The target is an HTH cro/C1-type domain-containing protein from Gluconobacter.

Target sequence: MPNLTKIIARNVKALRLERDLTISIFAAKAFLSEELVSEIEEGIHRPTPEELLQISEAFQISPSRLLSDH

Starting nanobody, numbered sequentially along the chain: QVQLQESGGGLVQAGGSLRLSCAASGSISSNDIMGWYRQAPGKEREFVAGITGGGRAYYADSVKGRFTISRDNAKNTVYLQMNSLKPEDTAVYYCAVLKFSTSGGPINWDGVREYWGQGTQVTVSS

In silico complex, binder last:
Amino acid sequence: MPNLTKIIARNVKALRLERDLTISIFAAKAFLSEELVSEIEEGIHRPTPEELLQISEAFQISPSRLLSDH
Amino acid sequence: QVQLQESGGGLVQAGGSLRLSCAASGSISSNDIMGWYRQAPGKEREFVAGITGGGRAYYADSVKGRFTISRDNAKNTVYLQMNSLKPEDTAVYYCAVLKFSTSGGPINWDGVREYWGQGTQVTVSS
Repeated sequence: MPNLTKIIARNVKALRLERDLTISIFAAKAFLSEELVSEIEEGIHRPTPEELLQISEAFQISPSRLLSDH
Repeated sequence: QVQLQESGGGLVQAGGSLRLSCAASGSISSNDIMGWYRQAPGKEREFVAGITGGGRAYYADSVKGRFTISRDNAKNTVYLQMNSLKPEDTAVYYCAVLKFSTSGGPINWDGVREYWGQGTQVTVSS
């Protein structure tokens, strides 16, 4: 069974770097703390459904893109 | 086990308004995300709006200030009020639900299922 926390961590980091955003700038866009974003990208915090929507809005992508392991 | 039925699409003049509805059959909890996506001919399906059971809404930049998502938890129904419509809003609009399974509450969700409606056509003429 895939680990959704690790999948999300990988996808969030990849998307942030692809857009050339620092953790600080991305966290501000998503209305999340820098610490929370760092923990998400490290795979130690599993986003809540609300946090997932905040991230997807900040990236302007479908929430389902964050859950995909491809 | 969740079926979604969209309604409210149609033809409207630019500057006009439409309200889409999507009724879900089956169990929808406050942890589940309901939302709207759209796909114009020759384009990829794109996120329009999403809403949690607590009523917090999120929007694509292209629709902010014009579209409003709302949710009636008692009716398992999500709505999309579309104002100030533009020709570029022309698309098939899909209702979607992300159902989160949980063993220890919302924070400890451990799986997700994605459900889609059949879509409803919105055409905005100039």

All structures and binding effects here are computed, not measured, and may be mistaken.

What happens when the binder takes L98Y and G111E together? In CDR3, L98 rests on target P63, while G111 only grazes target L4.

Prediction: The pair impairs binding. The mutant has no reliable pose, so neither substitution can be blamed alone, and the starting nanobody remains the working design.

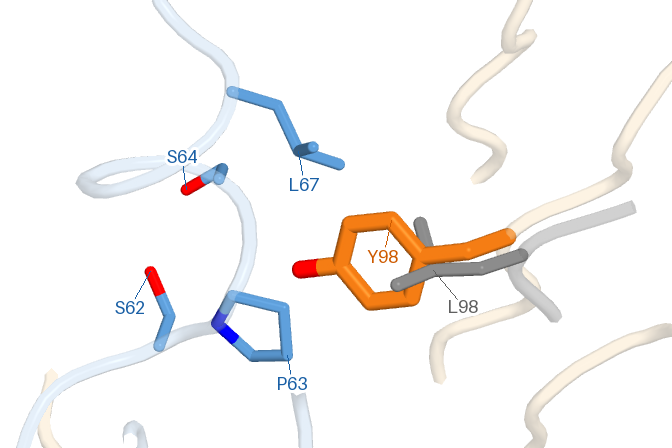
L98Y near target S62, P63, S64 and L67, with the old side chain gray, the new one orange and target residues blue. Only one of the repeated predictions is pictured each time, with dashes for its possible hydrogen bonds; the text follows the consensus of the predictions, so the two can differ.

What does F100L do? This CDR3 phenylalanine lies against target P49 and L52.

Prediction: Computed binding goes down, and the complex has no dependable pose. Leucine is also hydrophobic, but may be too small to cover this patch as the ring does.

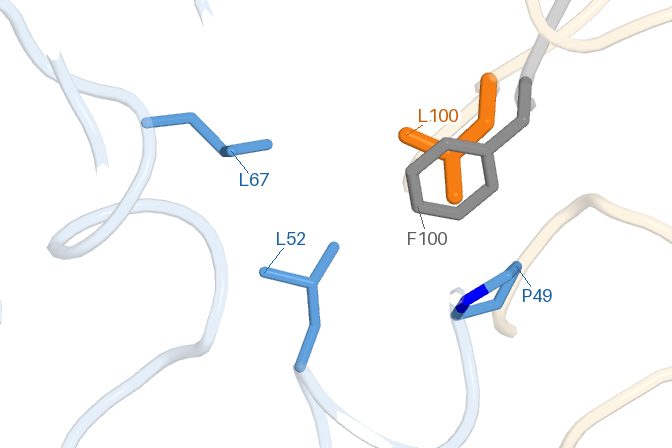
F100L near target P49, L52 and L67.

How does Y58R fare? In CDR2, Y58 hydrogen bonds to target E50 and touches L53, Q54 and E57.

Prediction: Binding improves greatly, and this becomes the working design. R58 forms salt bridges with target E50 and E57 and still touches L53. Its charge plausibly suits this acidic helix, but binder R56 and K64 lose their bridges to the same glutamates, so charge alone is a doubtful explanation.

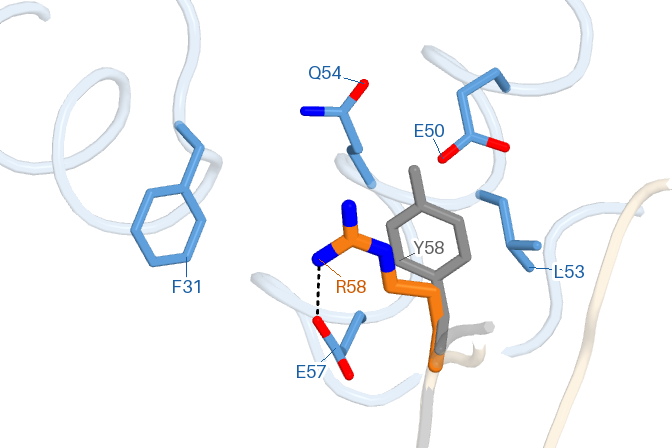
Y58R near target E50, L53, Q54 and E57.

What about V112W? The CDR3 valine makes only glancing contact with target L4 and L67.

Prediction: Computed binding goes up, and W112 joins the working design. It settles on target L67, while binder W109 gains contact with target I8 and hydrogen bonds to the backbone of R46 and P47. The large ring probably fills out a hydrophobic surface and helps seat the loop.

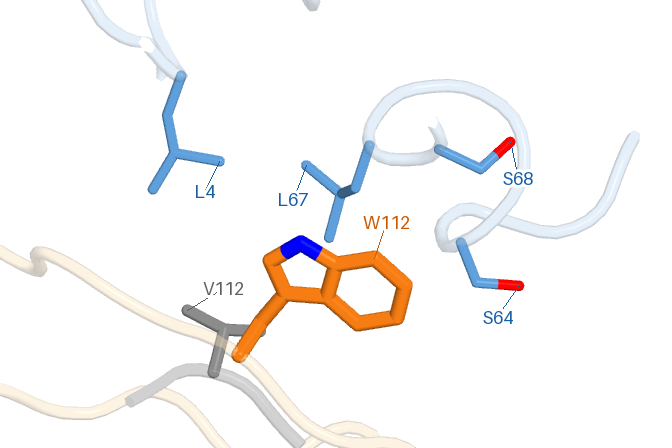
V112W near target L4, S64, L67 and S68.

What follows from combining I33S and T52L? I33 in CDR1 covers target P49, L53 and P63, and T52 in CDR2 touches and hydrogen bonds to target E50.

Prediction: Binding falls sharply, with no trustworthy pose to inspect. Serine may leave the hydrophobic patch uncovered, or leucine may crowd its neighbors; the two effects cannot be separated.

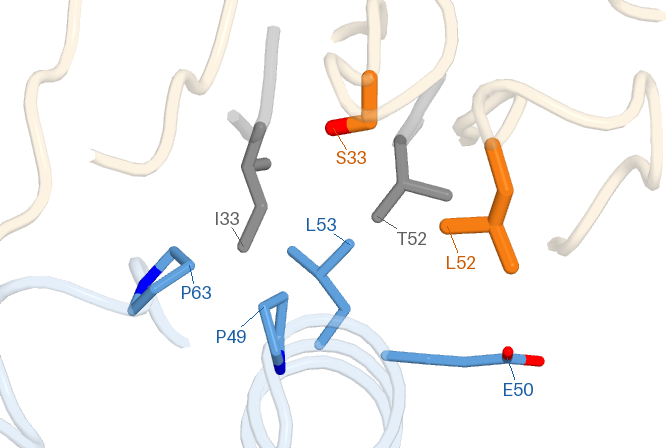
I33S and T52L near target P49, E50, L53 and P63.

And T52S on its own? This removes a methyl group from the threonine that sits against target E50 and hydrogen bonds to it.

Prediction: The substitution impairs binding. S52 keeps the hydrogen bond but loses the packing, which suggests that the methyl matters.

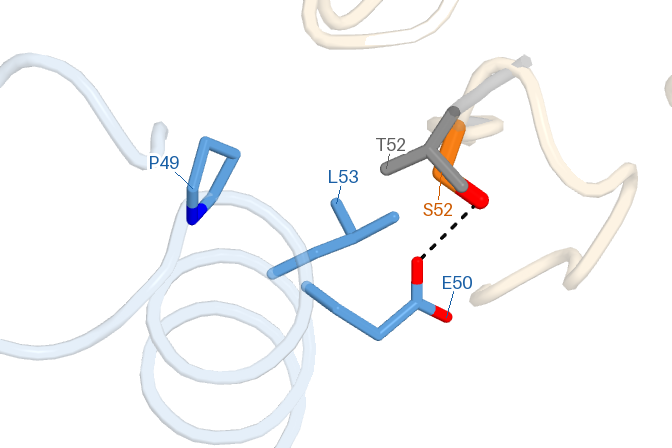
T52S near target P49, E50 and L53.

Does P106D make a difference? This CDR3 proline just brushes target P49.

Prediction: Binding is essentially unchanged, and P106 stays. The aspartate finds no lasting partner, although binder N31 now touches target P49. The position is probably too peripheral to matter much.

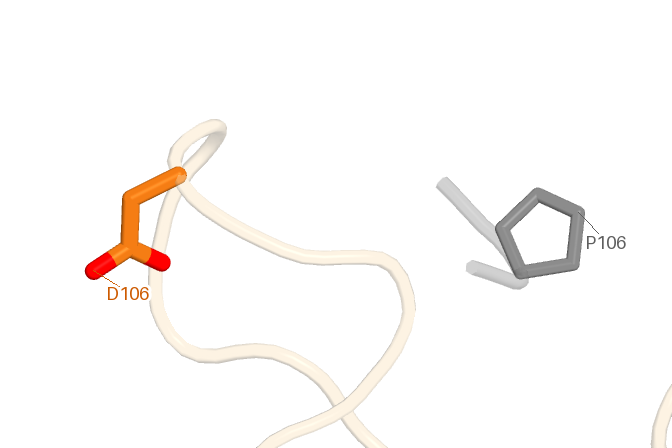
P106D, with the old binder laid onto the new pose and no target residue close enough to draw.

What does G50V bring? G50 in CDR2 has no side chain and scarcely meets target L53.

Prediction: Computed binding drops steeply. V50 reaches target L53 and P63, and other binder residues gain contacts too, so the contacts do not explain the loss. One possibility is that any added bulk here strains a close fit.

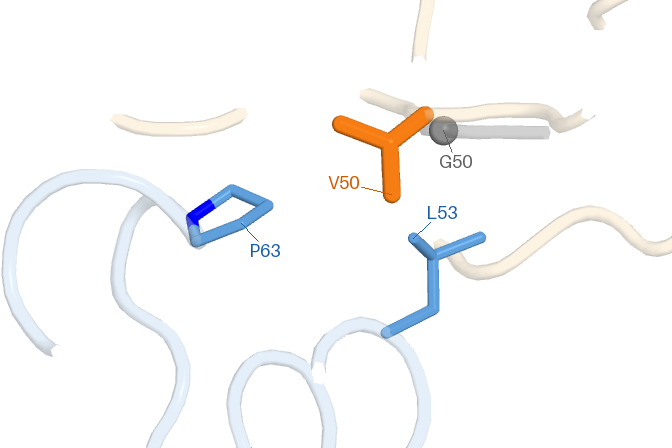
G50V near target L53 and P63.

How does W112Y compare? The binder's tryptophan currently leans on target L67.

Prediction: Tyrosine impairs binding. It touches target L4 and L67, but other contacts shift: binder I33, L98 and W109 lose target P63, L67 and I8 respectively, while new ones appear around P47 and P49. The smaller, more polar ring may support the hydrophobic cluster less well.

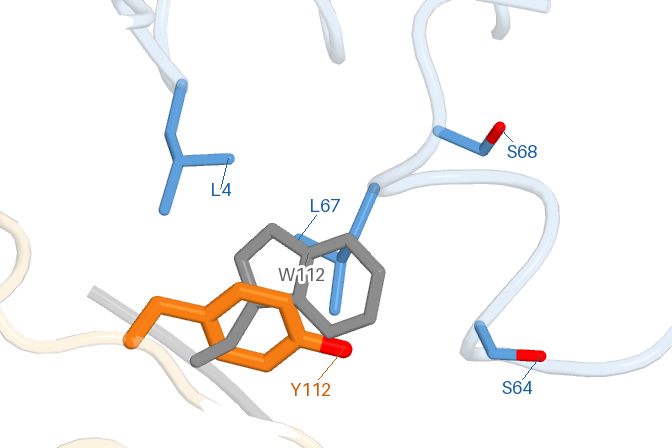
W112Y near target L4, S64, L67 and S68.

What if R58V and I107G come together? Binder R58 now touches target L53, Q54 and E57, with a salt bridge to E57. I107 in CDR3 hardly reaches target T48.

Prediction: The pair improves binding, and both substitutions enter the working design. V58 keeps contact with target L53 and E57, binder K64 takes over the salt bridge, and G107 stays marginal. Neither substitution can claim the gain alone, but position 58 evidently can do without a charge.

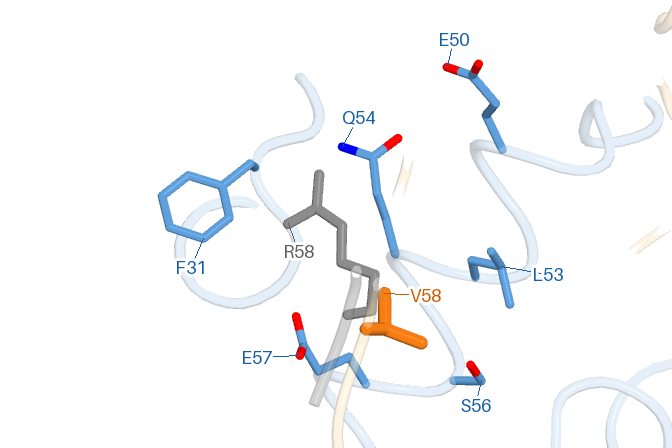
R58V near target E50, L53, Q54 and E57.

What does V58Y, a return to the starting residue, do? The binder's valine sits on target L53 and E57.

Prediction: Binding holds about level, so V58 remains. Tyrosine covers the same residues plus target S56, while binder D61 loses a hydrogen bond to target Q60. Since replacing tyrosine helped so much earlier, the preference here may depend on the rest of the binder.

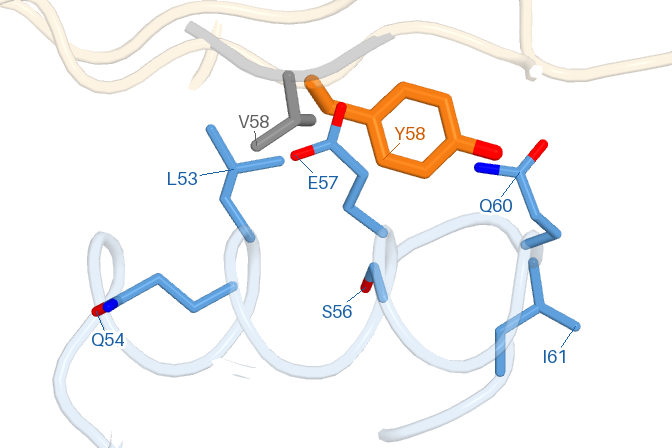
V58Y near target L53, S56, E57 and Q60.

How about I51T with G54Y? In CDR2, I51 only skims target L53, and G54 does the same with target E50.

Prediction: Computed binding hardly moves, and neither substitution is kept. Both new residues remain at the fringe of the interface, probably with little to act on.

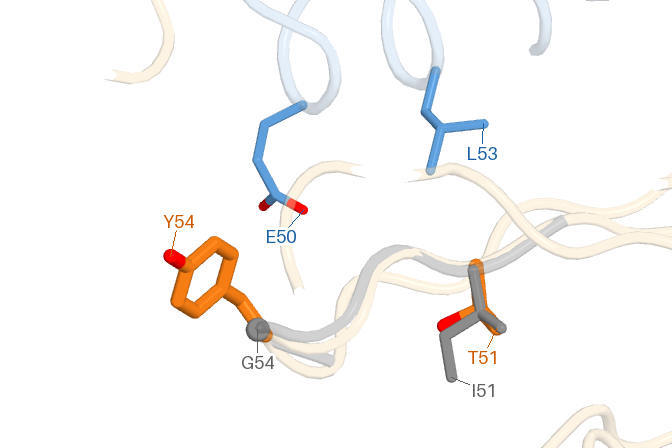
I51T and G54Y near target E50 and L53.

What is the effect of T52V? In the working design, T52 nestles against target E50 and L53.

Prediction: There is no appreciable change, and T52 stays. Valine keeps those contacts and adds target P49. Taken with the serine result, this suggests that threonine's branched shape matters more than its hydroxyl.

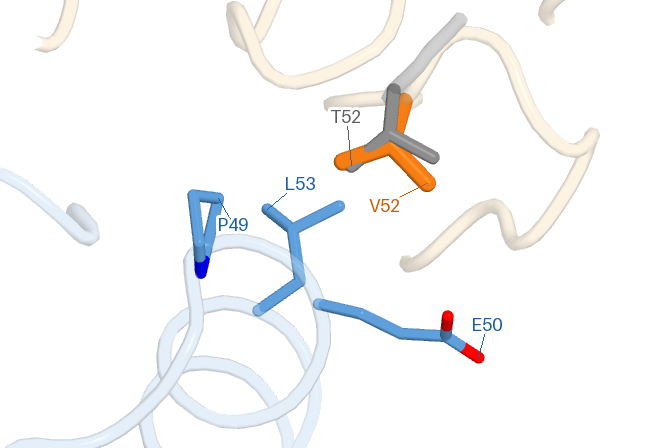
T52V near target P49, E50 and L53.

Does G107T change anything? The CDR3 glycine lies at the edge of target T48.

Prediction: Binding stays much the same, so G107 is retained. Threonine makes no persistent contact with the target, which suggests that glycine is not essential here.

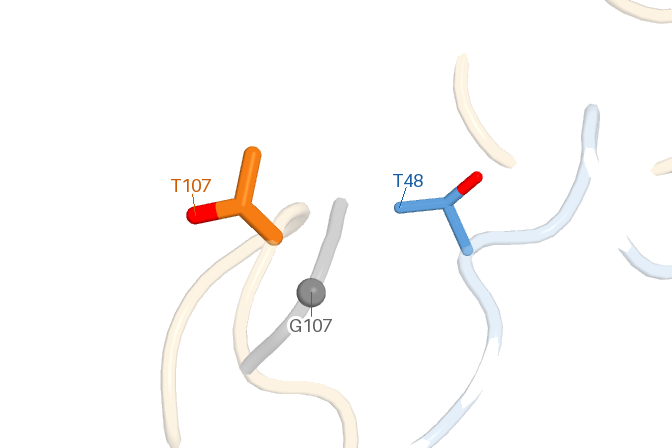
G107T near target T48.

What happens with L98D? Binder L98 now spans target P63, S64 and L67.

Prediction: Computed binding goes down. Aspartate leaves target L67 and only grazes P63 and S64, and binder E114 loses its hydrogen bond to S64. A short, charged side chain is probably a poor match for this largely nonpolar spot.

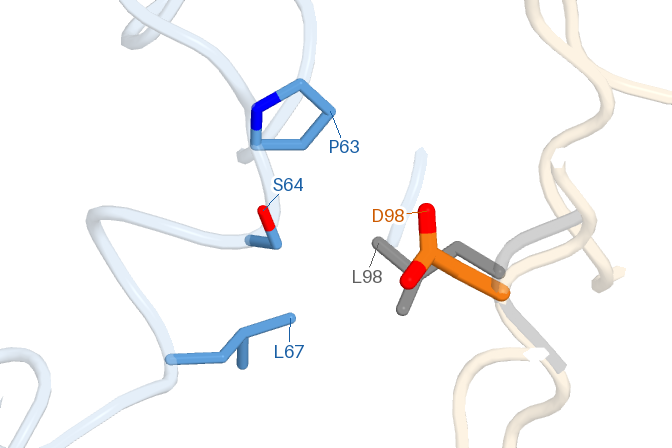
L98D near target P63, S64 and L67.

How does T52R play out? The binder's threonine touches target L53 and the acidic E50.

Prediction: Arginine impairs binding. R52 forms a salt bridge with target E50 and reaches P49, but binder R56 loses its own bridge to E50 and its contact with Q54. The long side chain seems to displace a well-placed neighbor.

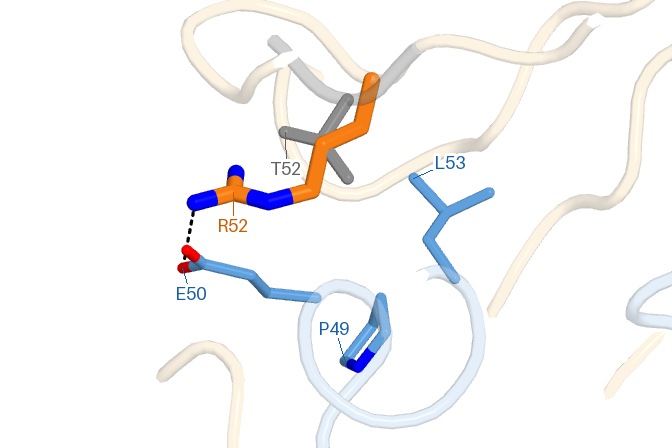
T52R near target P49, E50 and L53.

The best design overall carries Y58V, I107G and V112W. It is predicted to bind far better than the starting nanobody, with a confidently modelled interface.

Final sequence: QVQLQESGGGLVQAGGSLRLSCAASGSISSNDIMGWYRQAPGKEREFVAGITGGGRAVYADSVKGRFTISRDNAKNTVYLQMNSLKPEDTAVYYCAVLKFSTSGGPGNWDGWREYWGQGTQVTVSS

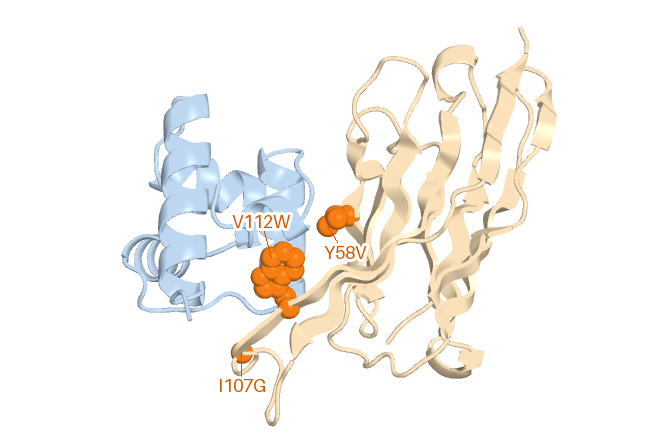
The whole final complex, with the target pale blue, the binder pale orange and side chains that differ from the start as orange spheres.

So what does this target want? The predictions favor large hydrophobic side chains in CDR3: F100 over target P49 and L52, W112 over L4 and L67, and leucine at 98 against P63, S64 and L67. Binder W109, never varied, touches target L4, I8 and L67 and hydrogen bonds to the backbone of R46 and P47. Binder I33 adds nonpolar cover on target P49 and L53.

Along the target's acidic helix, the predictions favor a close fit: glycine at binder position 50, a small branched threonine or valine at 52, and valine or tyrosine at 58. Binder R56 and K64 supply the salt bridges to target E50 and E57. Nearby, the untested binder Y37 and F47 rest on target S62, and Y59 and D61 hydrogen bond to Q60.

Binder positions 51, 54, 106 and 107 appear tolerant of the substitutions tried. The predictions argue against shrinking the rings at 100 and 112, putting an acid at 98, adding bulk at 50, or placing serine or a competing arginine at 52. Extra contacts alone do not ensure better computed binding.